# A minibinder against a bacterial acetyltransferase

The target was a bacterial protein annotated as an acetyltransferase, possibly represented here by a single domain.

Target sequence: MDLAKMLASIKIERRAELVTVVSLPEPVAQGDGVHAVLTEVEGTTVITTLDEAERRGWPANFVAVWLTVQVHSSLEAVGLTAAISRALTERQIPCNVLAGFYHDHLLVPVDRADEAVATLESLAEPAN

Starting binder, a helical design of 77 residues: SEEEERERRRLRRELKKARERFLELRRENPNLSEIRISYFKEFYGLARGLAEDGGFYWAGLLIKAMRKIIRRIEAEQ

The site on the target included a nonpolar patch (L18, L50, V63, V65 and V110) and a loop running from G57 to V63. Charged residues bordered it, with D51, E54 and R55 on one side and R14, D111 and D114 on the other. The binder met this surface with its second and third helices.

Nothing was measured in the lab: every structure and outcome here was computed. Each variant was made from, and compared with, the best design up to that point, called the parent.

## The nonpolar patch and its rim

Per the model, W to Y at position 58 probably enhanced recognition of the target. In binder helix 3, the tryptophan had lain against target R14, L18, V65 and V110 and hydrogen-bonded to D114. The tyrosine kept the nonpolar contacts, rested against A113 and D114, and formed a hydrogen bond with R14. A smaller ring with a polar tip seemed to suit this boundary between nonpolar and charged surface. The variant became the parent.

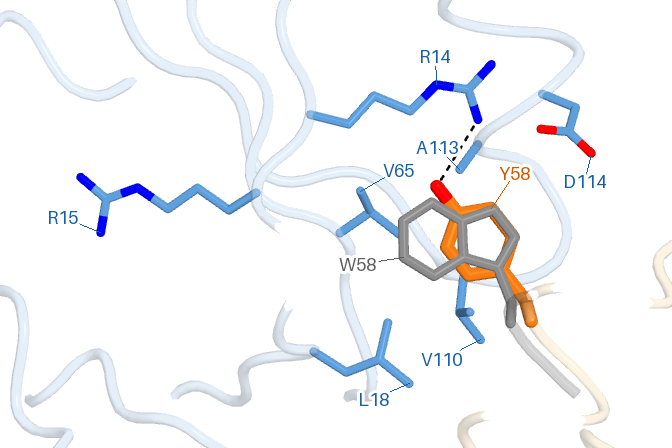
W to Y at binder position 58 near target R14, L18, V65, V110 and D114, with the old side chain in gray, the new one in orange and target residues in blue. Only one of the repeated predictions is pictured each time, with dashes for its possible hydrogen bonds; some don't hold up in repeat predictions, and the text doesn't count them.

Predicted binding after L to W at position 46 was greatly reduced. The leucine, in helix 2, had sat on target V63 and V110. Tryptophan touched both and reached D111, and binder Y39 gained a hydrogen bond to the target backbone, but binder F43 lost its contact with V63. The large ring may have crowded its neighbors, and the parent was kept.

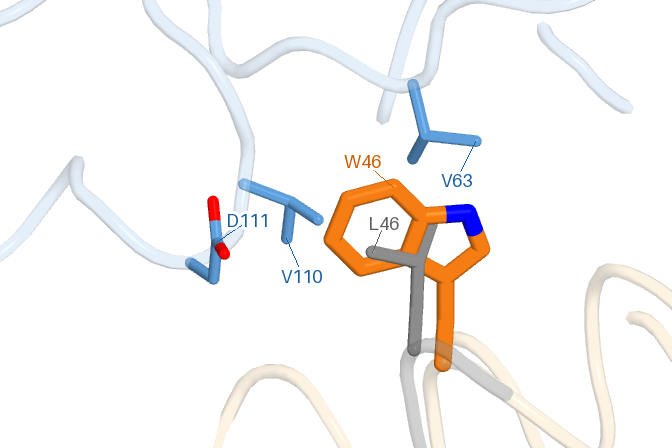
L to W at binder position 46, with target V63, V110 and D111.

The variant with K to Y at position 68 was predicted to bind much worse. Both side chains only grazed target D51 from helix 3, so the contacts did not explain the drop. Losing a positive charge near an acidic edge was one possible cause. The lysine stayed.

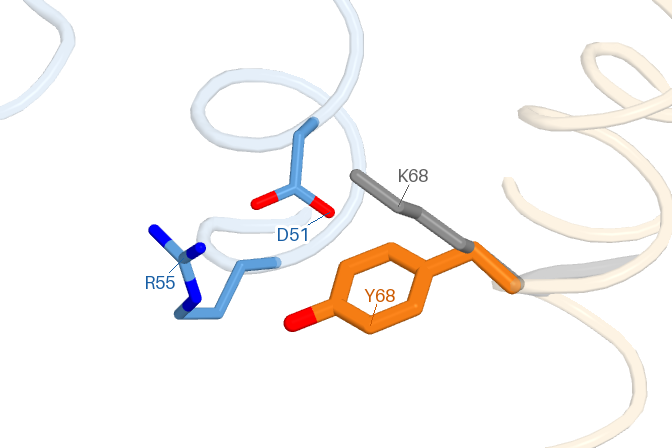
K to Y at binder position 68, with target D51 and R55.

With I to L at position 35 and Y to K at position 58 in place, the modelled binder engaged the target far worse than the parent did. It also docked differently. Binder residue 35 moved from target G57 and P59 to D114 and V117, while K58 lay against target L50, A53 and E54, forming a salt bridge with the last. Removing the ring may have unseated the binder, but the two effects could not be separated. Neither mutation was kept.

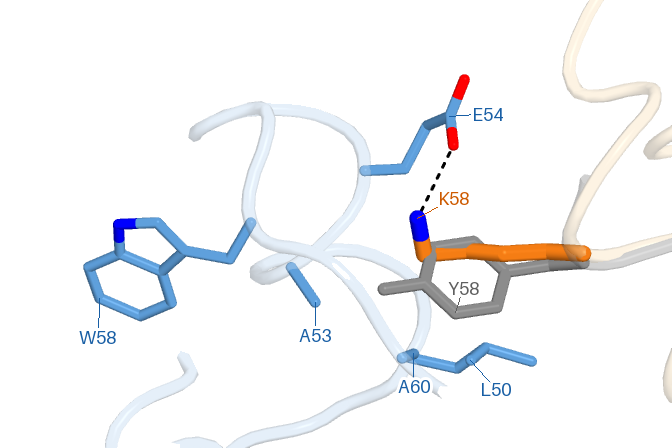
Y to K at binder position 58, with the old binder laid onto the new pose, near target L50, A53 and E54.

Given E to L at position 42 and F to Y at position 43, predicted binding rose. In helix 2, the glutamate had scarcely reached target V63, whereas leucine settled against N61 and V63. The tyrosine kept phenylalanine's contacts with target L50 and V63 and added a hydrogen bond to E54. Elsewhere, binder K68 gained a salt bridge with target D51, and binder R36 lost its own with E54. Better nonpolar coverage and the new hydroxyl were both plausible contributors, and the pair was carried forward together.

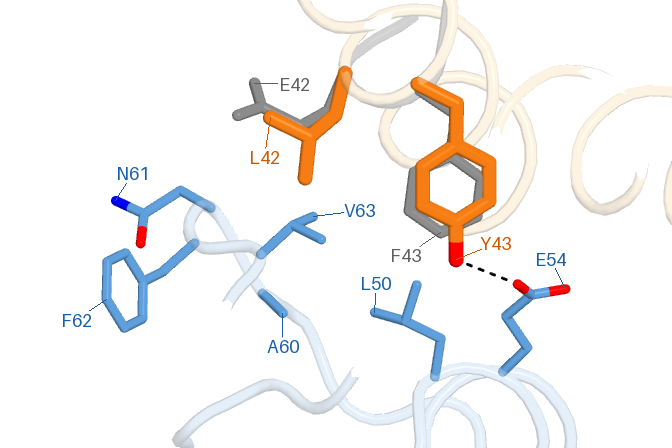
E to L at binder position 42 and F to Y at position 43, with target L50, E54, N61 and V63.

According to the model, L to M at position 50 combined with Y to W at position 58 probably impaired recognition severely. Methionine touched target V110 and D111, as leucine had. Tryptophan again bonded to target D114 instead of R14, and binder L42, Y43 and L61 each lost a contact. This agreed with the earlier preference for tyrosine, although methionine may have added to the loss. The parent was unchanged.

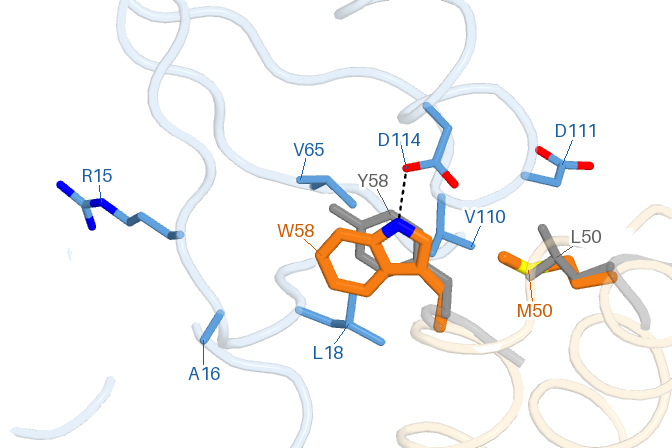
L to M at binder position 50 and Y to W at position 58, with target L18, V65, V110, D111 and D114.

## The target loop and nearby positions

Computed binding after I to T at position 35 was essentially unchanged. Both side chains rested on target G57, suggesting that this small contact in helix 2 did not need the full isoleucine. The mutation was not adopted.

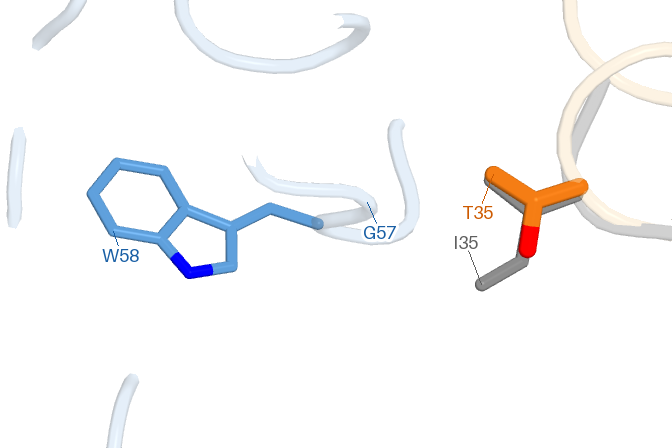
I to T at binder position 35, with target G57 and W58.

The variant carrying Y to N at position 39 was expected to bind better. The tyrosine had covered target A53, E54 and A60 and hydrogen-bonded to the backbone of target W58. Asparagine bonded to the backbone at both W58 and A60 and lay against P59 and A60. Binder R36 regained its salt bridge with target E54, while binder Y43 exchanged its E54 contacts for one with A60. A short amide can both donate and accept hydrogen bonds, which likely suited the loop's exposed backbone. This became the new parent.

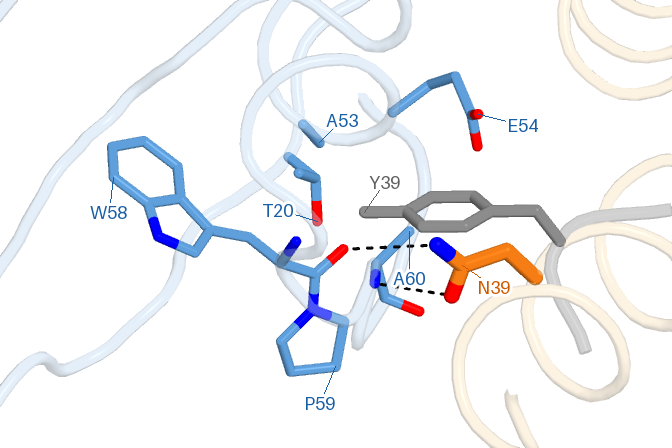
Y to N at binder position 39, with target E54, W58, P59 and A60.

With L to I at position 62 and I to W at position 69, the target was engaged less well in the prediction. In helix 3, residue 62 kept target L18 but lost V63. The tryptophan spread beyond isoleucine's contact with target E54 to L50 and D51, hydrogen-bonding to D51. However, binder R72 lost its salt bridge with E54, and binder L42 and A65 lost nonpolar contacts. The ring may have gained its contacts at its neighbors' expense. The pair was discarded.

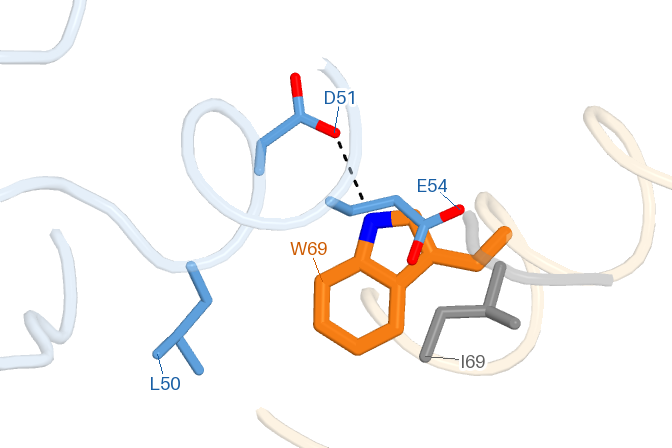
I to W at binder position 69, with target L50, D51 and E54.

Given N to Q at position 39, modelled binding dropped. Glutamine kept the bond to the target W58 backbone but lost the one to A60, and it leaned on E54 instead of P59 and A60. Binder I35 also lost target P59. The same amide, one carbon farther out, apparently fitted the loop less well, so asparagine stayed.

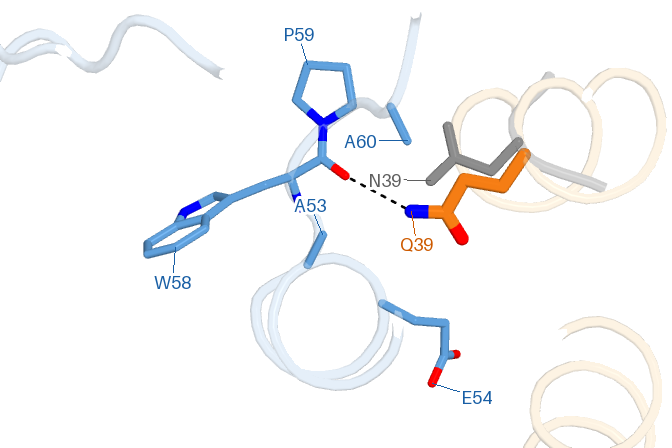
N to Q at binder position 39, with target E54, W58, P59 and A60.

Per the model, I to T at position 35, now in the parent containing N39, probably left recognition intact. Isoleucine had touched target G57, W58 and P59, and threonine kept the last two. The smaller branched side chain again seemed sufficient, but the parent was retained.

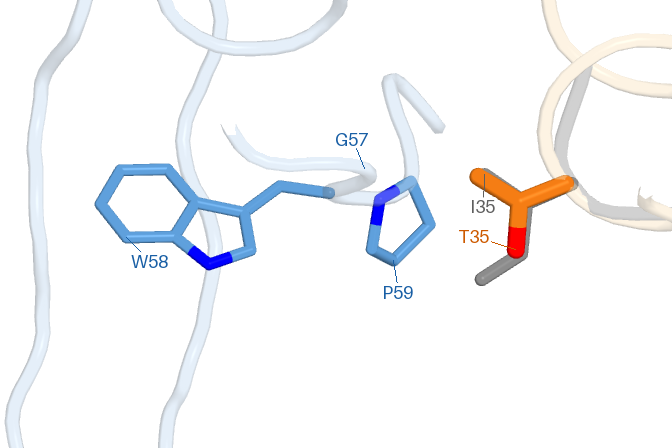
I to T at binder position 35, with target G57, W58 and P59.

Predicted binding after Y to I at position 57 was about the same. The tyrosine in helix 3 had only brushed target A16, and isoleucine made no lasting contact. The ring appeared to contribute little, and the mutation was not carried forward.

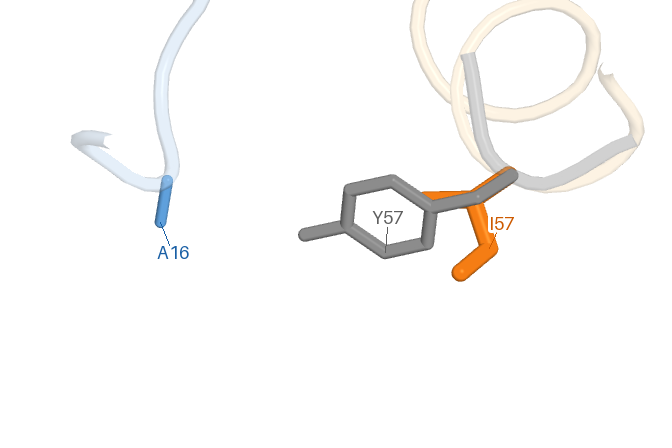
Y to I at binder position 57, with target A16.

The variant with I to L at position 35 and G to S at position 55 was computed to bind worse. Leucine held target W58 and P59 but lost G57. Serine, in the binder loop before helix 3, added a hydrogen bond to target D114 where glycine had made no steady contact. Glycine allows backbone angles that are costly for other residues, so the loop may have been strained, but leucine could also have been responsible. Both were dropped.

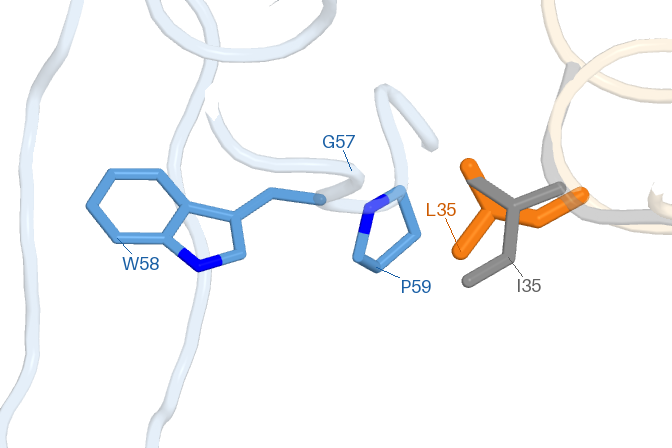
I to L at binder position 35, with target G57, W58 and P59.

## The E54 edge and outlying positions

With R to F at position 36 in place, the modelled target was engaged worse than by the parent. The arginine in helix 2 had formed a salt bridge with target E54, which phenylalanine hardly reached. Binder R72 lost its bridge to E54 too. New hydrogen bonds to E54 from binder N39 and Y43 apparently did not make up for the lost charge pairing, and arginine was kept.

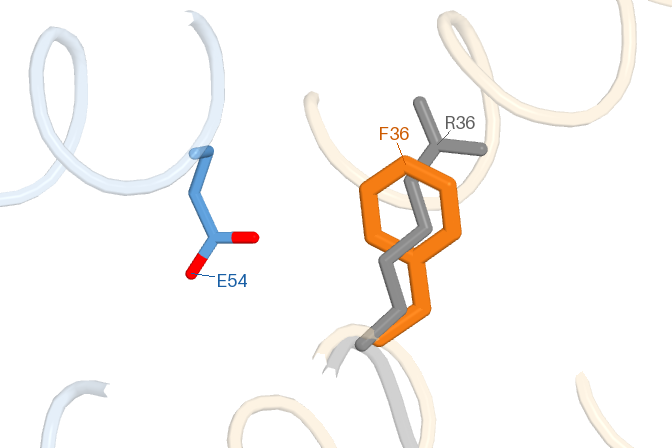
R to F at binder position 36, with target E54.

Given R to N at position 36, predicted binding fell. Asparagine made no steady contact with the target, and binder N39 and Y43 again bonded to E54. With both an aromatic and a small polar replacement faring worse, arginine's charge and reach seemed to matter in this parent, and it stayed.

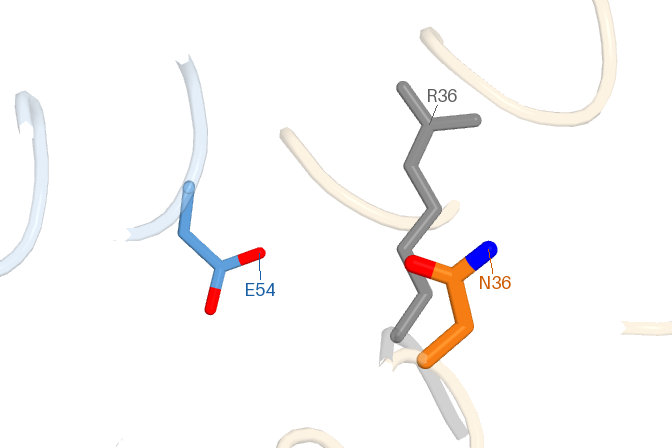
R to N at binder position 36, with target E54.

In the model, E to Q at position 14 probably left recognition as it was. Neither side chain made lasting contact with the target from helix 1, consistent with the charge there mattering little. The parent was kept.

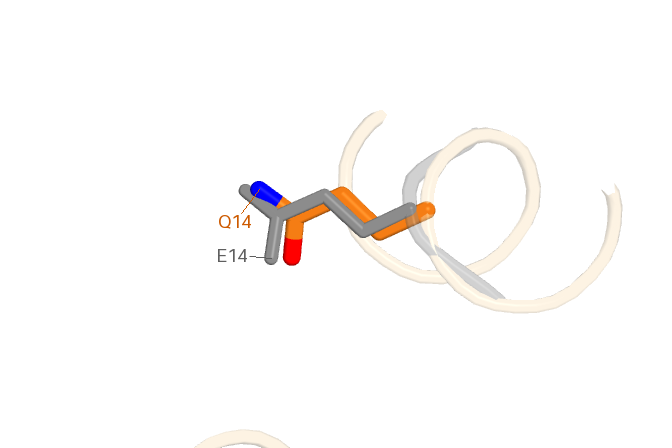
E to Q at binder position 14, with no target residue close enough to be drawn.

Computed binding after I to M at position 69 was about unchanged. Methionine lay against target E54 as isoleucine had, although binder R36 and K68 lost some packing against E54 and D51, respectively. A flexible nonpolar chain seemed an adequate substitute, but it was not adopted.

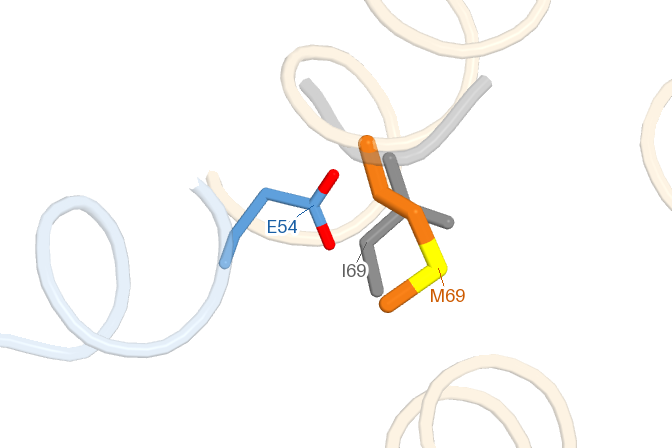
I to M at binder position 69, with target E54.

The variant with L to I at position 62 alone was predicted to bind about as well as the parent. Isoleucine kept target L18 and traded V63 for V110, staying on the nonpolar patch. This pointed to tryptophan at position 69 as the likelier cause of the earlier pair's loss. Leucine was retained.

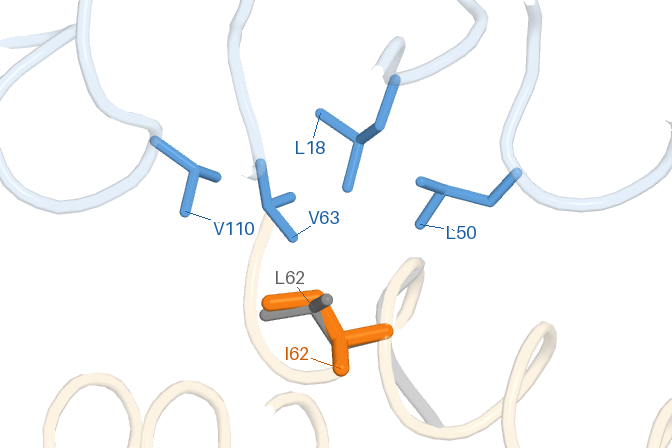
L to I at binder position 62, with target L18, V63 and V110.

## The whole interface

The best design carried four mutations: Y to N at position 39, E to L at position 42, F to Y at position 43 and W to Y at position 58. It was predicted to bind far better than the starting binder, with a confidently modelled interface.

Final sequence: SEEEERERRRLRRELKKARERFLELRRENPNLSEIRISNFKLYYGLARGLAEDGGFYYAGLLIKAMRKIIRRIEAEQ

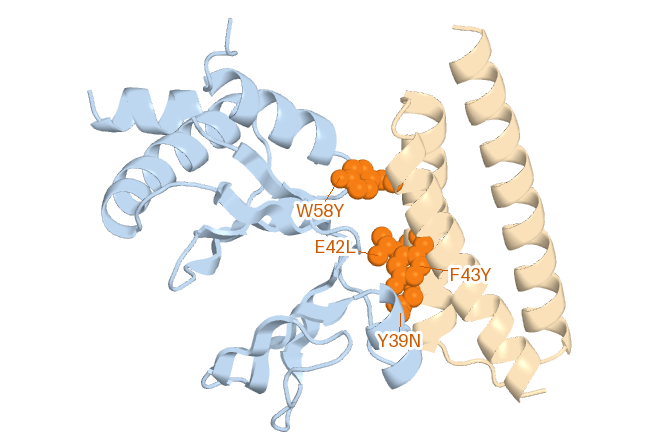
The whole final complex, with the target in pale blue, the binder in pale orange and the side chains that differ from the start as orange spheres.

On the target's nonpolar patch, the predictions favored medium-sized aliphatic side chains: binder L42, L46, L50, L61 and L or I at 62, with Y43 alongside. Only 46 and 62 among these were varied alone. At binder position 58, they favored tyrosine, covering the patch and bonding to target R14. Against the target loop, they favored asparagine at 39, bonding to the backbone at W58 and A60, and accepted I or T at 35. Along the target's D51 and E54 edge, they favored R36 and K68, with R72 also forming a salt bridge and I or M serving at 69.

The predictions argued against tryptophan at binder positions 46 and 58, and probably 69, against glutamine or tyrosine at 39, and against giving up the positive charges at 36 and 68. They did not reward added contacts as such, particularly when a bulky side chain came at the cost of its neighbors' contacts.